# Mutating a nanobody against a bacterial DUF1108 protein

The target is a small bacterial protein of the DUF1108 family, though the sequence used may be only one domain of it. The site considered here spans β-strands, their neighboring loops and a helix, and mixes hydrophobic with charged side chains.

Target sequence: MYYKTDDVCQKIINVDGFDFRLRVKKRAYSVEIVVLDHEGNSIDGILVSDENDLYTALDILKQSIYEWIGY

Starting nanobody (VHH): QVQLQESGGGLVQAGGSLRLSCAASAALDSRWSVGWYRQAPGKERAAAAAASGNGATIAADSVKGRFTISRDNAKNTVYLQMNSLKPEDTAVYYCAAARRFSSGGDYWGQGTQVTVSS

In silico complex, binder last:
Amino acid sequence: MYYKTDDVCQKIINVDGFDFRLRVKKRAYSVEIVVLDHEGNSIDGILVSDENDLYTALDILKQSIYEWIGY
Amino acid sequence: QVQLQESGGGLVQAGGSLRLSCAASAALDSRWSVGWYRQAPGKERAAAAAASGNGATIAADSVKGRFTISRDNAKNTVYLQMNSLKPEDTAVYYCAAARRFSSGGDYWGQGTQVTVSS
């Protein structure tokens, strides 16, 4: 995971052979986690408390990824 | 840009229920993530429950099974149903929203006080 700007990090994840981007934006009171497809279109996003919630948030957002793929 | 206004807070006995409402000044479609945060005296503000743009939800472990976030996009309103309330749930509750692809920050309401008496 790397920062492109001060508070934004992106990571490429692979789900069922398709690449997605996980964008994490940390703010004073919240962390926004957004999943994007390979073309940069946002699929879904959620707000959590801090980066410790990242894996739980990803598990939730994977359901939106599966719907995007067509499962 | 959106303005958020909470309502529904108040004093309630332990074991009771409250429903918080968050009215948004603009349409909250699937591009908006929403959540309820709370700040108890002496503690940091933390998420109690959140809903993704597509409707998936998460709740903090301390409120799981007791608090349910929902949203009514037709009414531009986000709700927090709080059941089986405990004194530990006493806090100021804030509604928050963020729009995907926005370079700005997230949006916050003014907060509503919930006080749970034993």

Residues are numbered sequentially along each chain, not by an antibody scheme. All structures and outcomes here are computed predictions, not laboratory measurements. Each trial mutated the parent, meaning the best design so far, and was compared with it. The first parent was the starting nanobody, which could not be placed reliably on the target.

## Trial 1: D106Q

D106Q, in CDR3, was predicted to weaken binding. It removed a negative charge from the nanobody, but neither version had a trustworthy pose, so contacts could not explain the result.

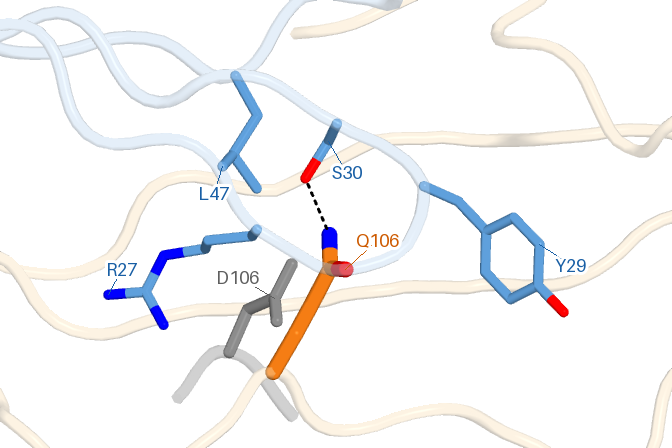
D106Q near target Arg27, Tyr29, Ser30 and Leu47, with the old side chain gray, the new one orange and target residues blue. Only one of the repeated predictions is pictured each time, with dashes for its possible hydrogen bonds; a bond that most other predictions lack is treated as absent in the text.

## Trial 2: S33K

The CDR1 mutation S33K was computed to be unfavorable. A long, positive side chain replaced a small hydroxyl-bearing one, and the nanobody's placement remained uncertain.

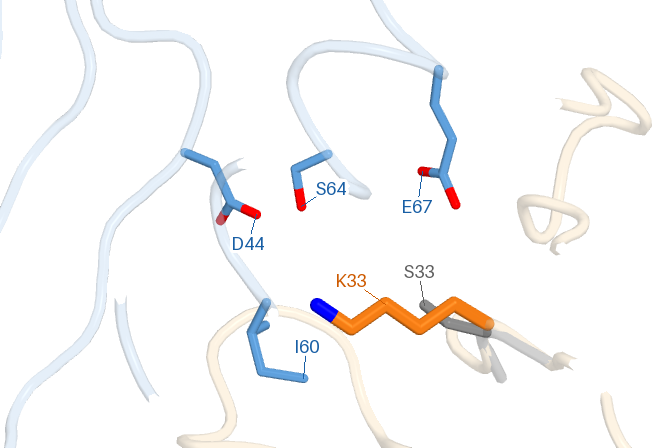
S33K, with the old binder laid onto the new pose, beside target Asp44, Ile60, Ser64 and Glu67.

## Trial 3: A50L

With A50L in CDR2, predicted binding was reduced. Leucine added hydrophobic bulk without producing a credible binding mode.

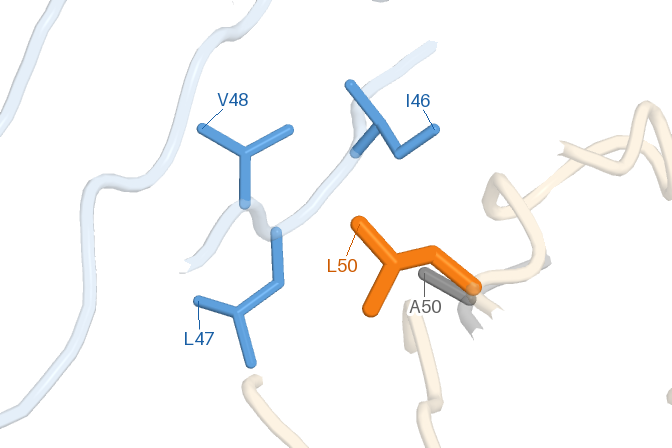
A50L with target Ile46, Leu47 and Val48.

## Trial 4: S33T

S33T was predicted to destabilize the complex. Threonine keeps serine's hydroxyl and adds only a methyl group, but the models were too uncertain to show why that mattered.

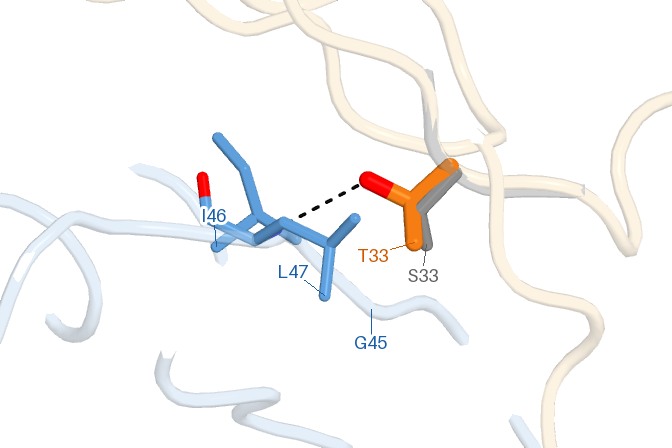
S33T with target Gly45, Ile46 and Leu47.

## Trial 5: G105Y

G105Y, in CDR3, was computed to be unfavorable. Replacing glycine with tyrosine adds a ring and restricts the backbone. Without a dependable pose, neither effect could be singled out.

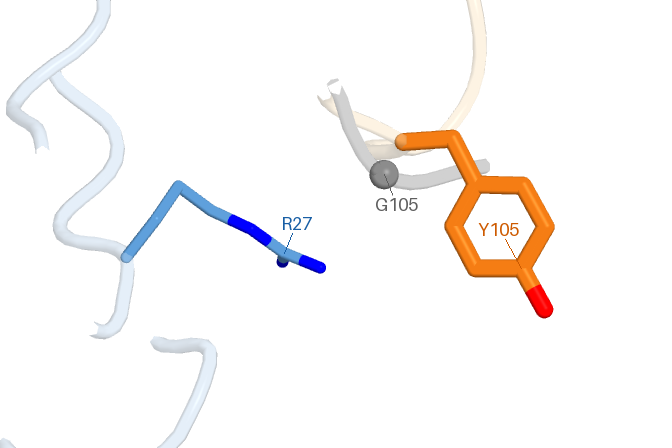
G105Y beside target Arg27.

## Trial 6: A50M

A50M left predicted binding essentially unchanged. Flexible methionine was tolerated where branched leucine had not been, but the pose stayed unresolved and the starting design remained the parent.

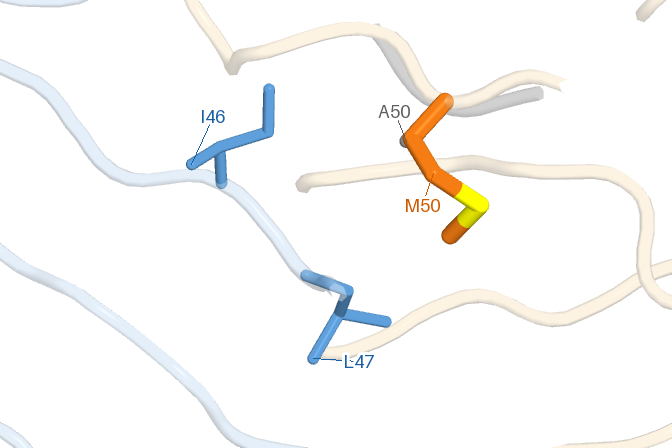
A50M with target Ile46 and Leu47.

## Trial 7: D106G

D106G was predicted to weaken binding. Like glutamine, glycine removed the charge, hinting that the aspartate was useful, although no reliable structure showed how.

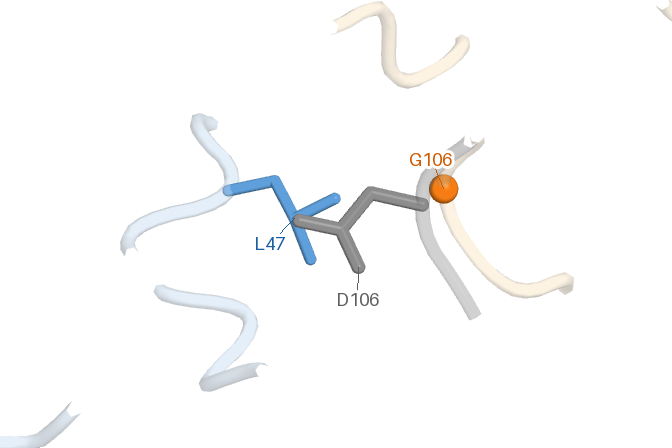
D106G, with the old binder laid onto the new pose, near target Leu47.

## Trial 8: A56R

A56R, in CDR2, was predicted to stabilize the complex and was carried forward. The nanobody now had a well-defined pose. Its Arg56 lay against Ile60 and Gln63 of the target helix, hydrogen-bonded to Ser64 and formed a salt bridge with Glu67. Arginine combines a long aliphatic stem with a charged tip, so it probably anchored the loop by matching both the nonpolar and the acidic parts of this helix.

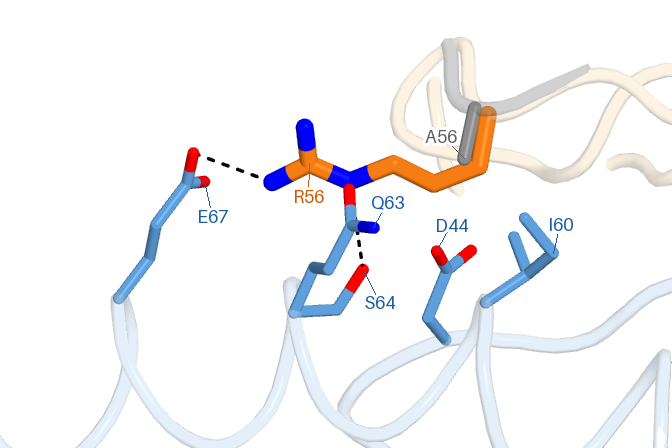
A56R with target Asp44, Ile60, Gln63, Ser64 and Glu67.

## Trial 9: S52A

Predicted binding was sharply reduced by S52A in CDR2. The parent's Ser52 hydrogen-bonded to target Asp44 and rested against Ile46. With alanine, the pose became unreliable again, suggesting that this hydroxyl helped hold the loop in place.

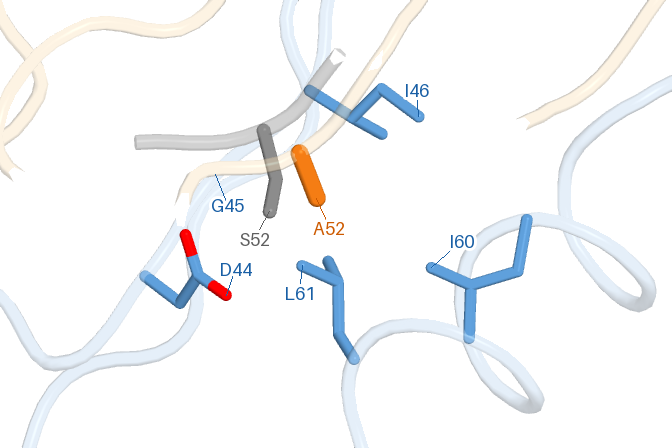
S52A with target Asp44, Gly45, Ile46, Ile60 and Leu61.

## Trial 10: S33Y

S33Y was computed to be unfavorable. The parent's Ser33 sat against target Ile46, whereas the tyrosine variant could not be placed with confidence. The ring may have been too large for so close an approach.

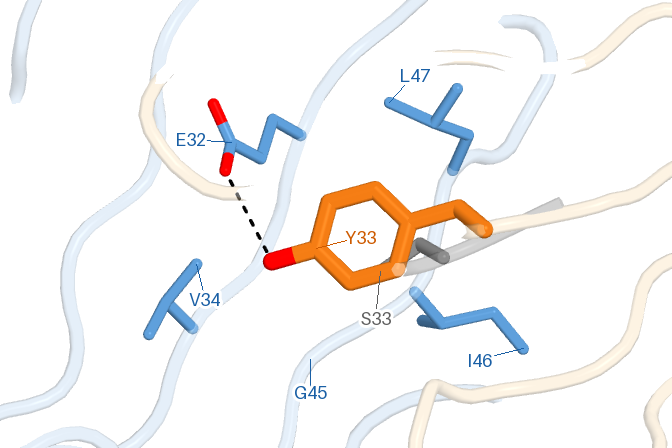
S33Y with target Glu32, Val34, Gly45, Ile46 and Leu47.

## Trial 11: D106Y

D106Y was predicted to destabilize the complex. In the parent, Asp106 lay against target Arg27, formed a salt bridge with it and hydrogen-bonded to Ser30. Tyrosine left no dependable pose. Loss of the charge pairing could account for all three substitutions tried here.

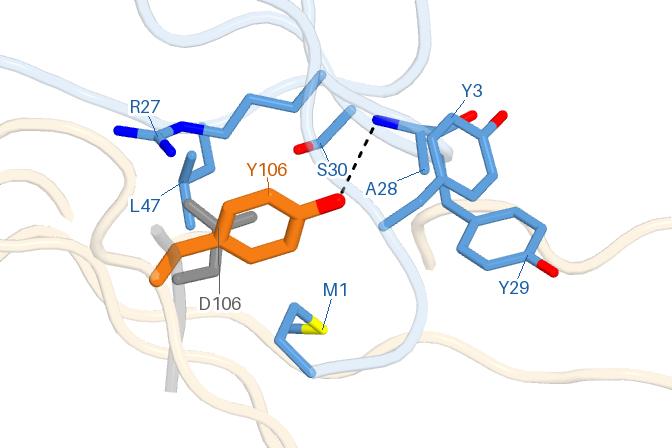
D106Y with target Arg27, Ala28, Tyr29, Ser30 and Leu47 among the surrounding residues.

## Trial 12: A98V

A98V, in CDR3, was predicted to strengthen binding greatly and joined A56R in the parent. Alanine had touched only target Leu47, while valine also reached Arg27 and Glu32. Elsewhere, nanobody Ile58 gained contact with target Thr56. Charged side chains have nonpolar stems, and valine's extra methyl groups probably filled space between those stems and the leucine.

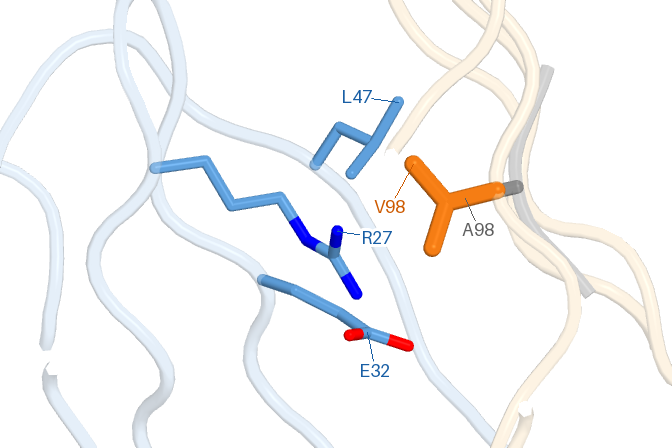
A98V with target Arg27, Glu32 and Leu47.

## Trial 13: A50T

Predicted binding was improved by A50T, which was kept. Alanine had only grazed target Ile46 and Leu47. Threonine nestled against Leu47 and hydrogen-bonded to its backbone, while nanobody Ile58 picked up contact with target Ala57. A short hydroxyl-bearing side chain can satisfy an exposed strand backbone, which may explain why threonine helped where leucine and methionine, tried in an earlier parent, had not.

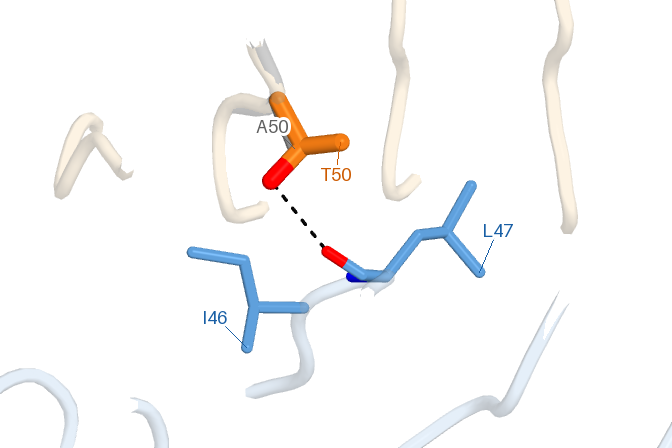
A50T with target Ile46 and Leu47.

## Trial 14: S33T

Tried again in the new parent, S33T was computed to be strongly unfavorable. Ser33 hydrogen-bonded to the backbones of target Gly45 and Ile46 and touched Ile46 and Leu47. Threonine kept all of this except the bond to Ile46. In addition, nanobody Gly53 lost its backbone bond to target Gly45, and Val98 lost contact with target Glu32. As lysine and tyrosine had also suggested, there seemed to be little room beyond serine.

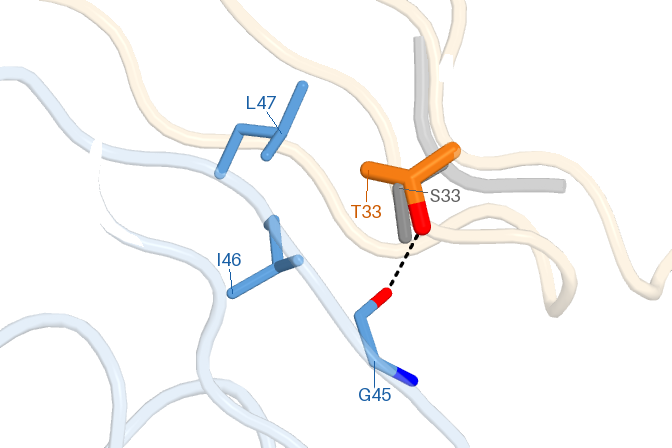
S33T with target Gly45, Ile46 and Leu47.

## Trial 15: S52G

S52G was predicted to weaken binding severely. Serine's hydrogen bond to target Asp44 disappeared, and glycine merely brushed Gly45 and Ile46. Nanobody Gly53 lost its backbone bonds to Asp44 and Gly45, and Ser33 its bond to Ile46. A new hydrogen bond from nanobody Asn54 to Asp44 did not compensate. Together with S52A, this implied that the hydroxyl organized a wider network.

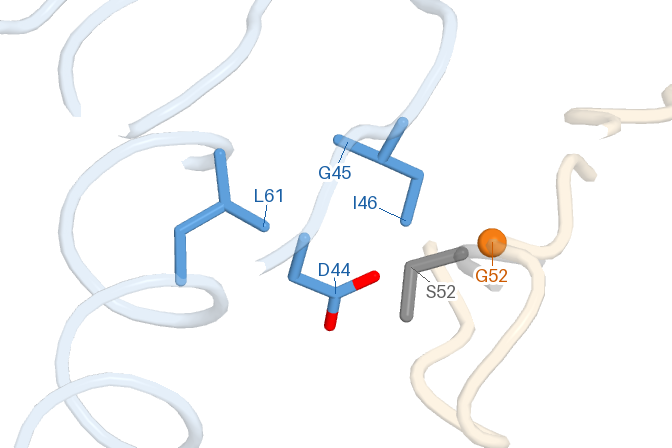
S52G with target Asp44, Gly45, Ile46 and Leu61.

## Trial 16: G53D

With G53D in CDR2, predicted binding was reduced. Aspartate retained glycine's backbone hydrogen bonds to target Asp44 and Gly45, pressed against both residues and added a bond to the Gly45 backbone. However, it placed a negative charge beside Asp44. Nanobody Ser33 also lost its hold on target Ile46, and Arg100 its contact with Asp44. Repulsion or crowding may have outweighed the gains.

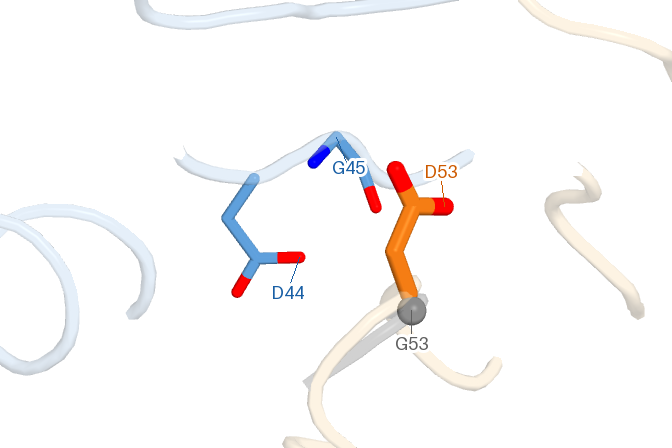
G53D with target Asp44 and Gly45.

## Trial 17: G53S

G53S was predicted to destabilize the complex markedly. Serine preserved the backbone bonds and added its own to target Asp44 and the Gly45 backbone. Yet nanobody Ser33 again parted from target Ile46, and Ala47 lost contact with target Ser49. Because a neutral residue fared even worse than aspartate, charge could not be the whole explanation. Adding a side chain here probably disturbed the fit along the strand.

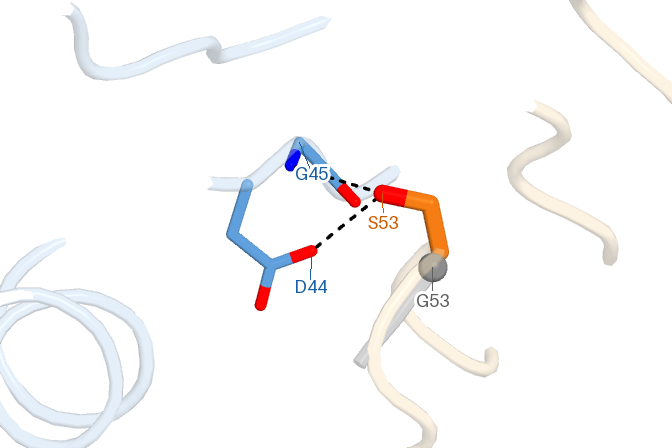
G53S with target Asp44 and Gly45.

## Trial 18: T50R

T50R was computed to be highly unfavorable. Threonine had both touched target Leu47 and bonded to its backbone, whereas arginine left the nanobody without a convincing pose. A long, charged side chain was probably hard to accommodate against this hydrophobic stretch.

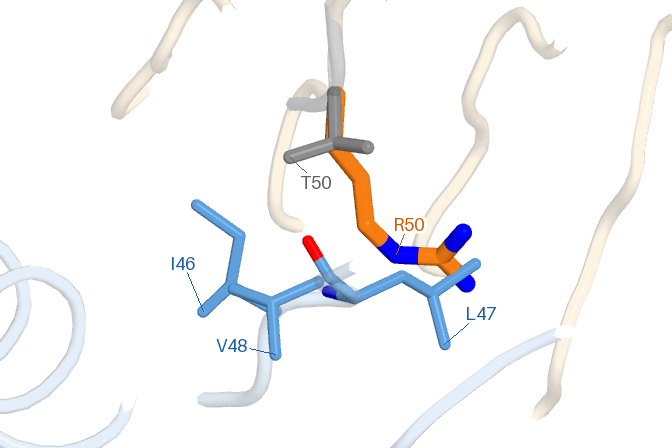
T50R, with the variant laid onto the earlier design's pose, beside target Ile46, Leu47 and Val48.

## Trial 19: I58W

I58W, in CDR2, was predicted to strengthen binding and was retained. Isoleucine had contacted target Ile46, Thr56, Ala57 and Ile60. Tryptophan kept Ile60 and traded the others for Val48, Ser49 and Asp53. Nanobody framework residue Tyr37 exchanged a hydrogen bond to the target's Val48 backbone for one to Ser30, and gained contact with Tyr29.

Ser33 lost its contact and hydrogen bond with target Ile46, so that loss alone need not lower predicted binding. The broad indole ring plausibly made up for it by spanning the surface between strand and helix.

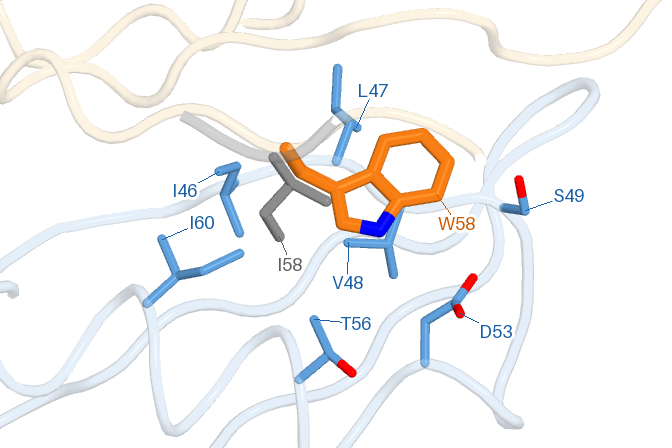
I58W with target Ile46, Leu47, Val48, Ser49, Asp53, Thr56 and Ile60.

## The resulting design

The best design overall was A50T + A56R + I58W + A98V. Its modelled interface was confident, and its predicted binding was greatly improved over the start.

Final sequence: QVQLQESGGGLVQAGGSLRLSCAASAALDSRWSVGWYRQAPGKERAAAATASGNGRTWAADSVKGRFTISRDNAKNTVYLQMNSLKPEDTAVYYCAAVRRFSSGGDYWGQGTQVTVSS

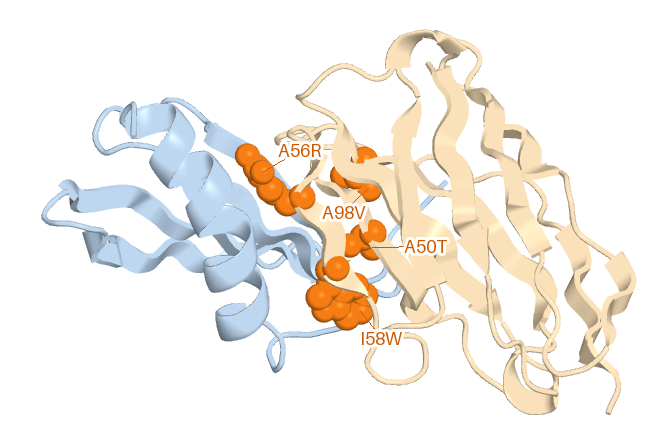
The whole final complex, with the target pale blue, the binder pale orange and side chains that differ from the start as orange spheres.

## What this target wants from a binder

Along the target strand from Asp44 to Leu47, the predictions favor small residues that hydrogen-bond at close range: nanobody Ser33 to the Gly45 backbone, Thr50 to the Leu47 backbone, and Ser52 and the backbone of Gly53 to Asp44.

Larger side chains are favored toward the helix. Nanobody Arg56 pairs with target Glu67 and Ser64, while Trp58 covers the surface from Val48 to Ile60. In CDR3, the predictions favor compact, hydrophobic Val98 against target Arg27 and Leu47, and acidic Asp106 opposite Arg27.

Other modelled contacts were not tested by mutation. These included nanobody Arg100 and Phe101 around target Val34 and Ser42, and framework Tyr37, Arg45 and Trp108 around target Tyr29.

The predictions argue against enlarging nanobody Ser33, giving Gly53 a side chain, removing the Ser52 hydroxyl, neutralizing Asp106, and placing leucine or arginine at position 50. Tyrosine at 105 was also disfavored, though without a structural explanation. Beside this target's strand, extra hydrogen bonds appear worthwhile only when the surrounding fit is preserved.